Reshaping a minibinder against a Cellulomonas luciferase-like domain protein

Target: MSYAIIGGQPASFAPLVDLYREAYAASTRPGRPAEPHVSVAGIGFVADDGRAARDLFYPYWHESMRRIASERGFAQPNRIAFEAQSARGGAFFVGHPEEVAERVVALHAVLGHDRQAFQMDLSGVPQRESMHAIELLGTRVAPLVREALGA

Starting binder: SGYIDLDPDTIKIEPEDILEYIEENGINIVIIEIDPSFDFEEIFELYKIIKKEFPNIRTLVALDL

Structure prediction before any mutation:
């Protein structure tokens, strides 16, 4: 089961995850895996410096939200909304490796999900910065999360 | 409307075969599966090739917990 969390409070997905696990446990479908798999996706971007990560990513996120807000009749969210969602307890994983790892661990404590995905390919994000973020996710964030979760 | 996982096994496939799979199956999402054994030079080369041919393809990065 995959959940995309693009805003709001990510912890509010806990009842949905619980319902999925209950339905899976009640299922008698032949050949199914023994354990349910839960994947959660969120907006993310990683740089060496947390302020630099948010400053670089904001204009791309803001532009991507322009079309969605227009199509759905909502006001385009601003820098204040972005900063609130990038803070602790928000939906965005945008910062330096240690703060991103902390947010993944915190959400895992609530949802118990098996996979964390990050959407970072918002329109126009430069390739060099995207590749560096992928490297930081693999070399810094993943080991920090694995250590914190006892893997 | 589909995705392809890039993991330690799939990054060893010839890039031309990966590009053909993306086109033939209408893949619009690339998922990079972070793994401790990952060779970032190989994944970055493949990612560049994919983005050159499919500039609008979406990219997700995934971490097993």
């Amino acid at each position: 089961m995959s959940y995309a969390i693009i805003g709001g409070q990510p912890a509010s997905f806990a009842p949905l995850v619980d319902l999925y696990r209950e339905a899976y446990a009640a299922s008698t479908r032949p050949g199914r895996p023994a354990e349910p798999h839960v994947s959660v996706a969120g907006i993310g971007f990683v740089a060496d410096d947390g302020r630099a990560a948010r400053d670089l990513f904001y204009p791309y996120w803001h532009e991507s939200m322009r079309r969605i807000a227009s199509e759905r009749g909502f006001a385009q969210p601003n820098r204040i909304a972005f900063e609130a969602q990038s803070a602790r307890g928000g939906a965005f994983f945008v910062g330096h490796p240690e703060e991103v790892a902390e947010r993944v661990v915190a959400l895992h404590a609530v949802l118990g999900h098996d996979r964390q995905a990050f959407q970072m390919d918002l329109s126009g994000v430069p390739q060099r910065e995207s590749m560096h973020a992928i490297e930081l996710l693999g070399t810094r964030v993943a080991p920090l999360v694995r250590e914190a979760l006892g893997a | 409307s589909g995705y392809i996982d890039l993991d330690p096994d799939t990054i060893k496939i010839e890039p031309e075969d990966i590009l053909e799979y993306i086109e033939e199956n209408g893949i619009n999402i690339v998922i990079i599966e972070i793994d401790p054994s990952f060779d970032f030079e190989e994944i970055f080369e493949l990612y560049k090739i994919i983005k050159k041919e499919f500039p609008n393809i979406r990219t997700l990065v995934a971490l097993d917990l």

The site combined a target strand, Arg115 to Gln119, with a neighboring helical surface running from Met131 to Leu149. The binder's third strand paired with that strand, while its third helix lay against Met131, Ile134 and Glu135. All complexes were modeled, so the contacts and binding outcomes are predictions, not measurements. Each variant was made from, and compared with, the best design so far, called the template. Replaced residues are always the binder's.

The first variant combined Ile31 to Glu with Thr59 to Ile. Ile31 had grazed target Arg115, and Thr59 had made a backbone hydrogen bond to target Asp121. Predicted binding was unchanged. Glu31 formed a salt bridge with Arg115 while Ile59 lost the hydrogen bond, so the effects may have cancelled. Neither was kept.

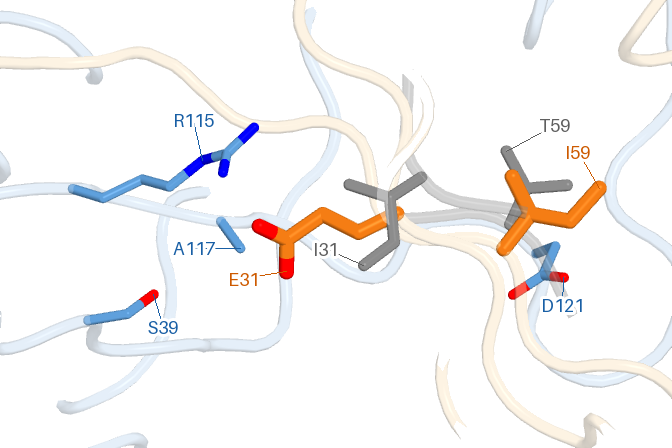
Ile31 to Glu and Thr59 to Ile near target Arg115 and Asp121, with old side chains gray, new ones orange and target residues blue. Dashes in these pictures mark polar contacts in a single prediction; only those that persist from model to model count as bonds in the text.

Next came Ile49 to Val with Leu63 to Ile. Ile49 had no steady target contact, whereas Leu63 touched target Ala142 and Val145 and bonded to the Gln116 backbone. The pair was predicted to be neutral and was dropped. Ile63 held that bond and traded Val145 for Phe118, apparently an even hydrophobic exchange.

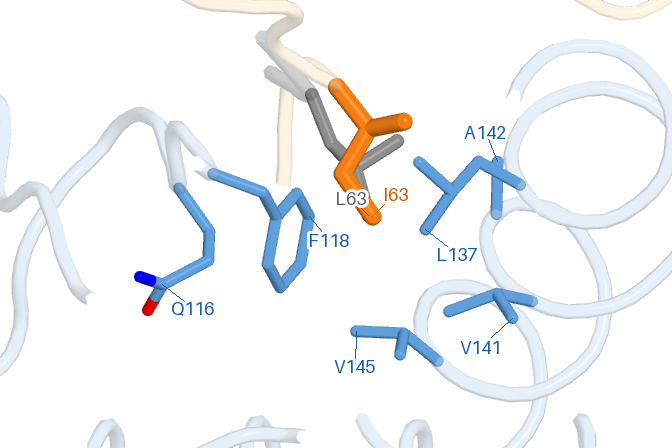
Leu63 to Ile among target Phe118, Ala142 and Val145.

Asp64 to His changed a strand residue that only brushed target Asp114 and Arg115. This variant was predicted to bind more tightly and became the template. His64 rested against Arg115 and binder Leu63 reached Phe118, although binder Asp5 lost its salt bridge to Arg115. Placing a ring against arginine, and removing a negative charge near Asp114, may both have helped.

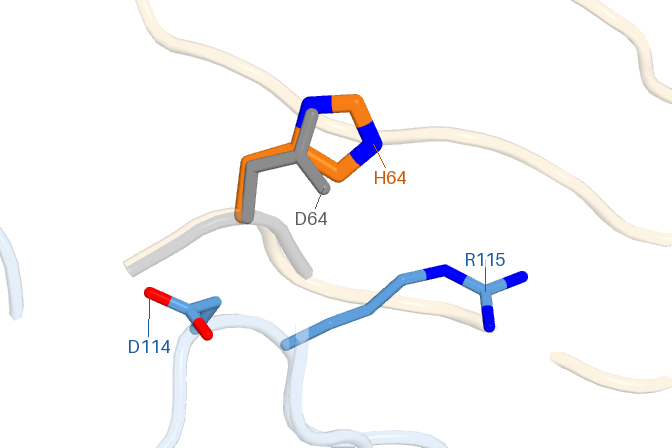
Asp64 to His beside target Asp114 and Arg115.

Arg58 to Pro altered a strand position in faint contact with target Gln119 and Asp121. Predicted binding was reduced. Pro58 made similarly faint contacts, but proline lacks a backbone NH and may have distorted the pairing strand.

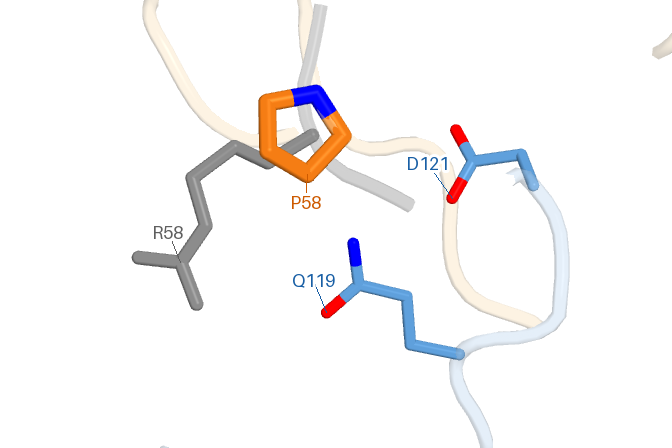
Arg58 to Pro near target Gln119 and Asp121, with the old binder overlaid on the new pose.

Ala62 to Ile was tried with Leu65 to Ile. Ala62 had touched target Arg115 and Ala117, and the terminal Leu65 had nestled among residues including His108, His113 and Leu149. Together they were predicted to be harmless, and the template stayed. Both isoleucines reached fewer residues, but the backbone bond from position 65 to target Asp114 survived, perhaps enough to anchor the end.

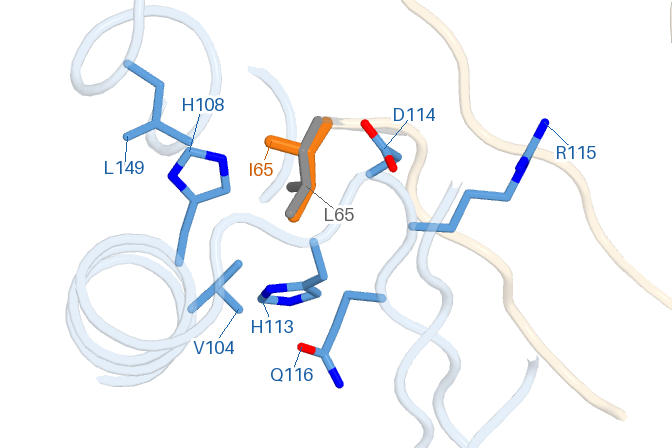
Leu65 to Ile near target His108, His113, Asp114 and Leu149.

Lys48 to Asp replaced a helix residue lying against target Met131. The result was expected to be a weaker binder. Asp48 still touched Met131, but binder Tyr47 no longer did. Lysine's long aliphatic stem probably suited methionine better than a short carboxylate.

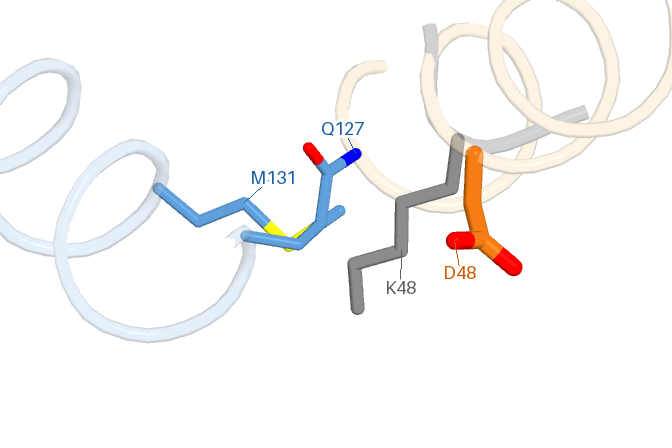
Lys48 to Asp near target Gln127 and Met131, with the old binder overlaid on the new pose.

Another variant paired Phe44 to Leu with Leu63 to Ile. Phe44 had covered target Met131, Ile134 and Glu135, while Leu63 now touched Phe118 and Ala142. Predicted binding was improved, and both replacements entered the template. Leu44 contacted only Glu135, and Ile63 added Val141. A smaller helix residue may have let the strand seat better, but neither replacement was tested alone, so the credit cannot be divided.

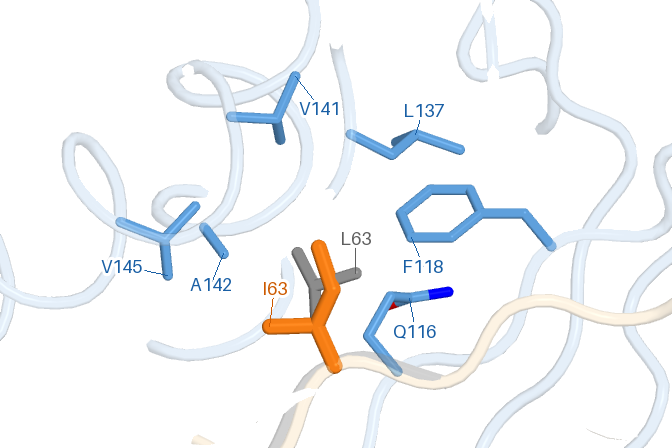
Leu63 to Ile among target Phe118, Val141 and Ala142.

Leu65 to Tyr enlarged the terminal residue, which sat against target His108, His113 to Gln116, and Leu149. This was predicted to be deleterious. Tyr65 reached Val104 and Val145 and hydrogen-bonded to His113, but binder Thr59 lost a backbone bond to target Met120. Since isoleucine had been tolerated, the ring may have been too bulky.

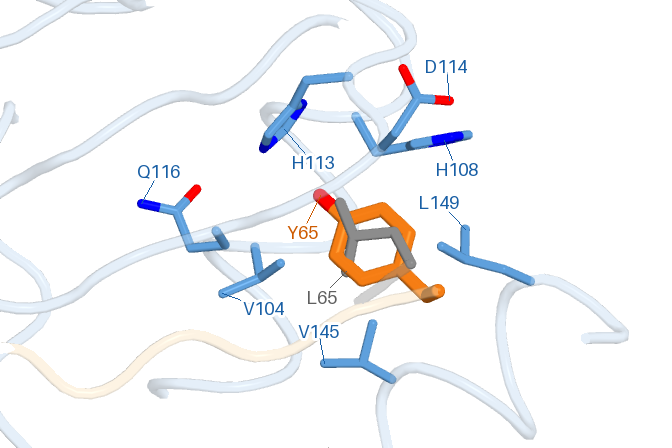
Leu65 to Tyr among target Val104, His108, His113 and Leu149.

Tyr47 to Ser removed a helix ring that lay over target Met131 and Ile134. The variant was predicted to bind more weakly. Ser47 made no lasting contact and the binder shifted, probably because serine could not cover that hydrophobic patch.

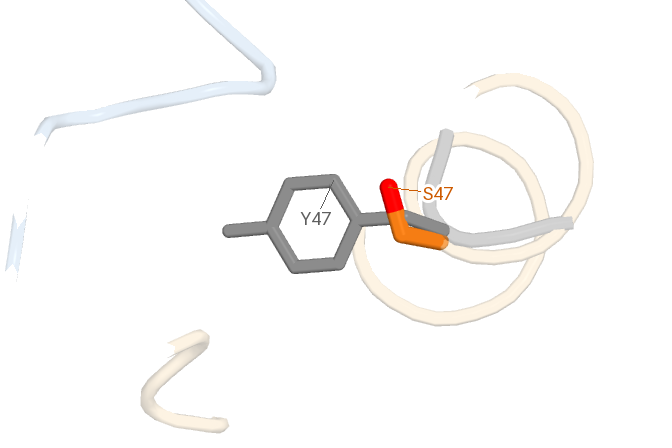
Tyr47 to Ser, with the old binder overlaid on the new pose.

Pro36 to Gln changed a loop residue resting on target Arg146. Predicted binding was greatly reduced. Gln36 hardly reached the arginine and binder Phe40 lost Gly138, though binder Ile34 gained a backbone bond to Arg146. Proline's rigidity may have positioned the loop and the helix after it.

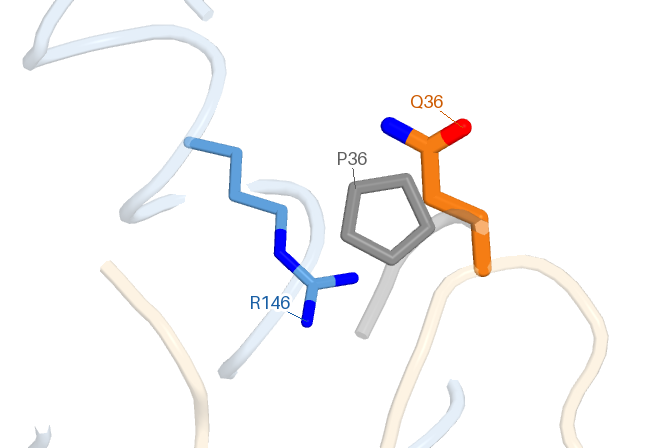
Pro36 to Gln beside target Arg146.

Pro55 to Asp involved a loop position with no steady hold on the target. It was predicted to be neutral and was not kept. Asp55 also stayed clear, suggesting that this loop could accept a polar residue.

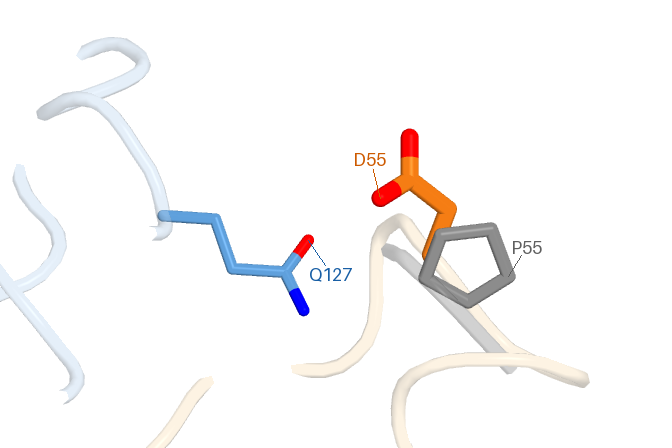
Pro55 to Asp near target Gln127.

Thr59 to Met was combined with His64 to Asp. Thr59 had touched target Met120 and made backbone bonds to it and Asp121, while His64 leaned on Arg115. This was expected to be a much weaker binder. Met59 retained only the Asp121 bond, and Asp64 merely skimmed Arg115. Undoing the earlier histidine gain probably contributed, though the methionine may have too.

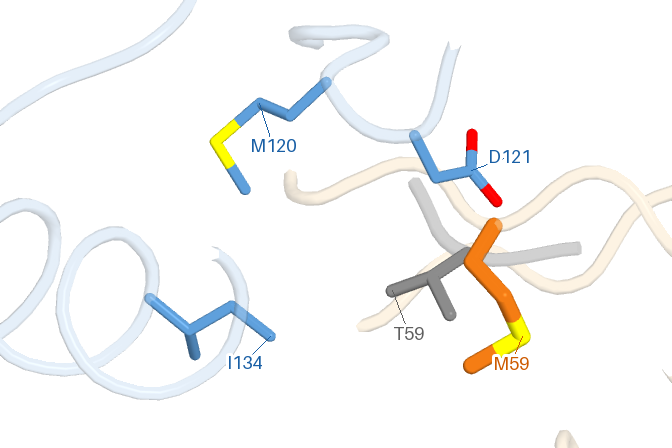
Thr59 to Met near target Met120, Asp121 and Ile134.

Tyr47 to Leu returned to the ring covering target Met131 and Ile134. It was predicted to be very harmful. Leu47 held only Met131, and binder Phe40 lost Ile134 and Glu135. Taken with serine, this suggested a need for tyrosine's size or shape, although the contacts did not explain why leucine cost more.

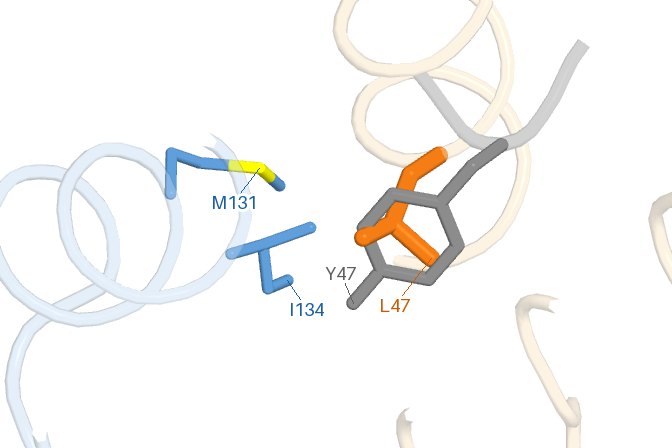
Tyr47 to Leu beside target Met131 and Ile134.

Ala62 to Pro fell in the middle of the pairing strand, against target Arg115 and Ala117. The variant was predicted to bind far more weakly. Pro62 kept both contacts, but binder Glu33 lost its salt bridge to Arg115. The tolerated variant carrying Ile62 had lost that bridge too, so backbone strain from proline was the likelier cause.

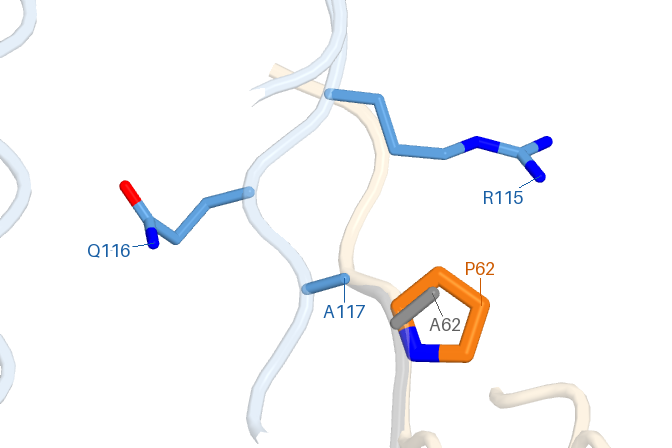
Ala62 to Pro against target Arg115, Gln116 and Ala117.

Arg58 to Lys revisited the residue that grazed target Gln119 and Asp121. Predicted binding was unchanged, and arginine stayed. Lys58 just reached Asp121 and, unlike proline, preserved both the charge and an ordinary backbone, which probably sufficed.

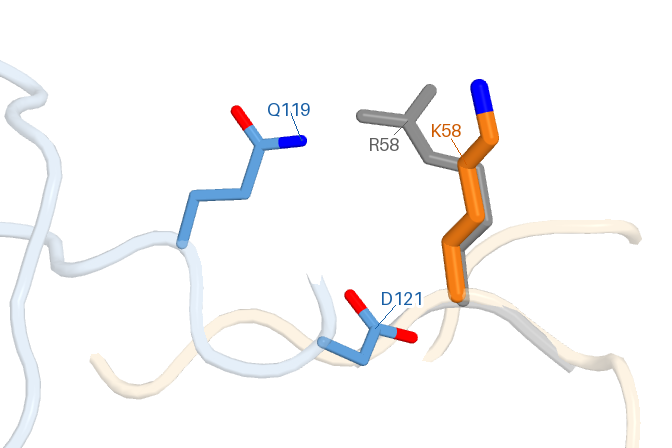
Arg58 to Lys near target Gln119 and Asp121.

Pro55 to Leu changed the loop proline that stood clear of the target. Predicted binding was reduced. Leu55 made no steady contact either, while binder Leu65 lost target Leu149. The contacts offered little explanation, though leucine may have suited the loop less well than proline or aspartate.

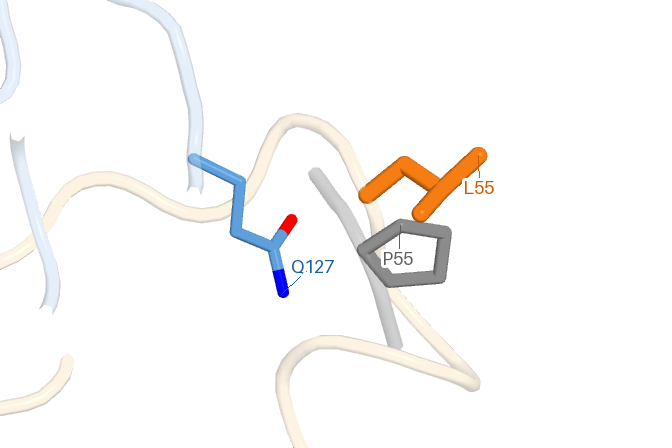
Pro55 to Leu near target Gln127.

The best design carried Phe44 to Leu, Leu63 to Ile and Asp64 to His. It was predicted to bind far more tightly than the start, with a confidently modeled interface.

Final binder: SGYIDLDPDTIKIEPEDILEYIEENGINIVIIEIDPSFDFEEILELYKIIKKEFPNIRTLVAIHL

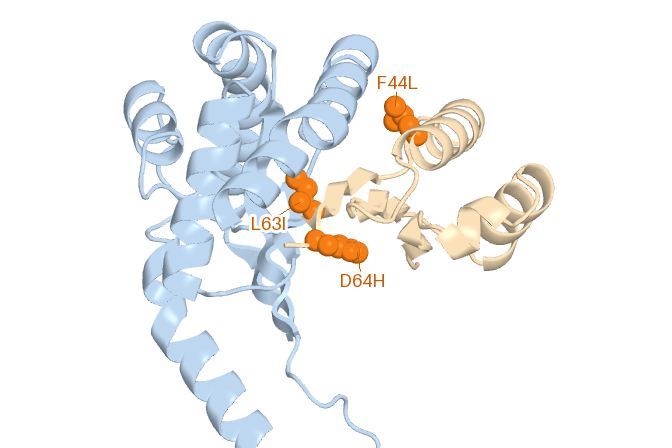
The final complex, with the target pale blue, the binder pale orange and side chains differing from the start as orange spheres.

The predictions favored a regular binder strand, with the backbones of Thr59, Val61, Ile63 and Leu65 bonded to target Met120, Phe118, Gln116 and Asp114. Aliphatic side chains at 61, 63 and 65 met the adjoining hydrophobic surface, while His64 and Glu33 engaged target Arg115. On the binder's helix, the preferred set was Phe40 and Leu44 against target Glu135, Tyr47 over Met131 and Ile134, and long-chained Lys48 beside Met131. In the preceding loop, Pro36 was favored against target Arg146.

The models argued against proline at 58 or 62, smaller residues at 47, aspartate at 48 or 64, glutamine at 36, leucine at 55 and tyrosine at 65. Extra contacts alone did not ensure better predicted binding.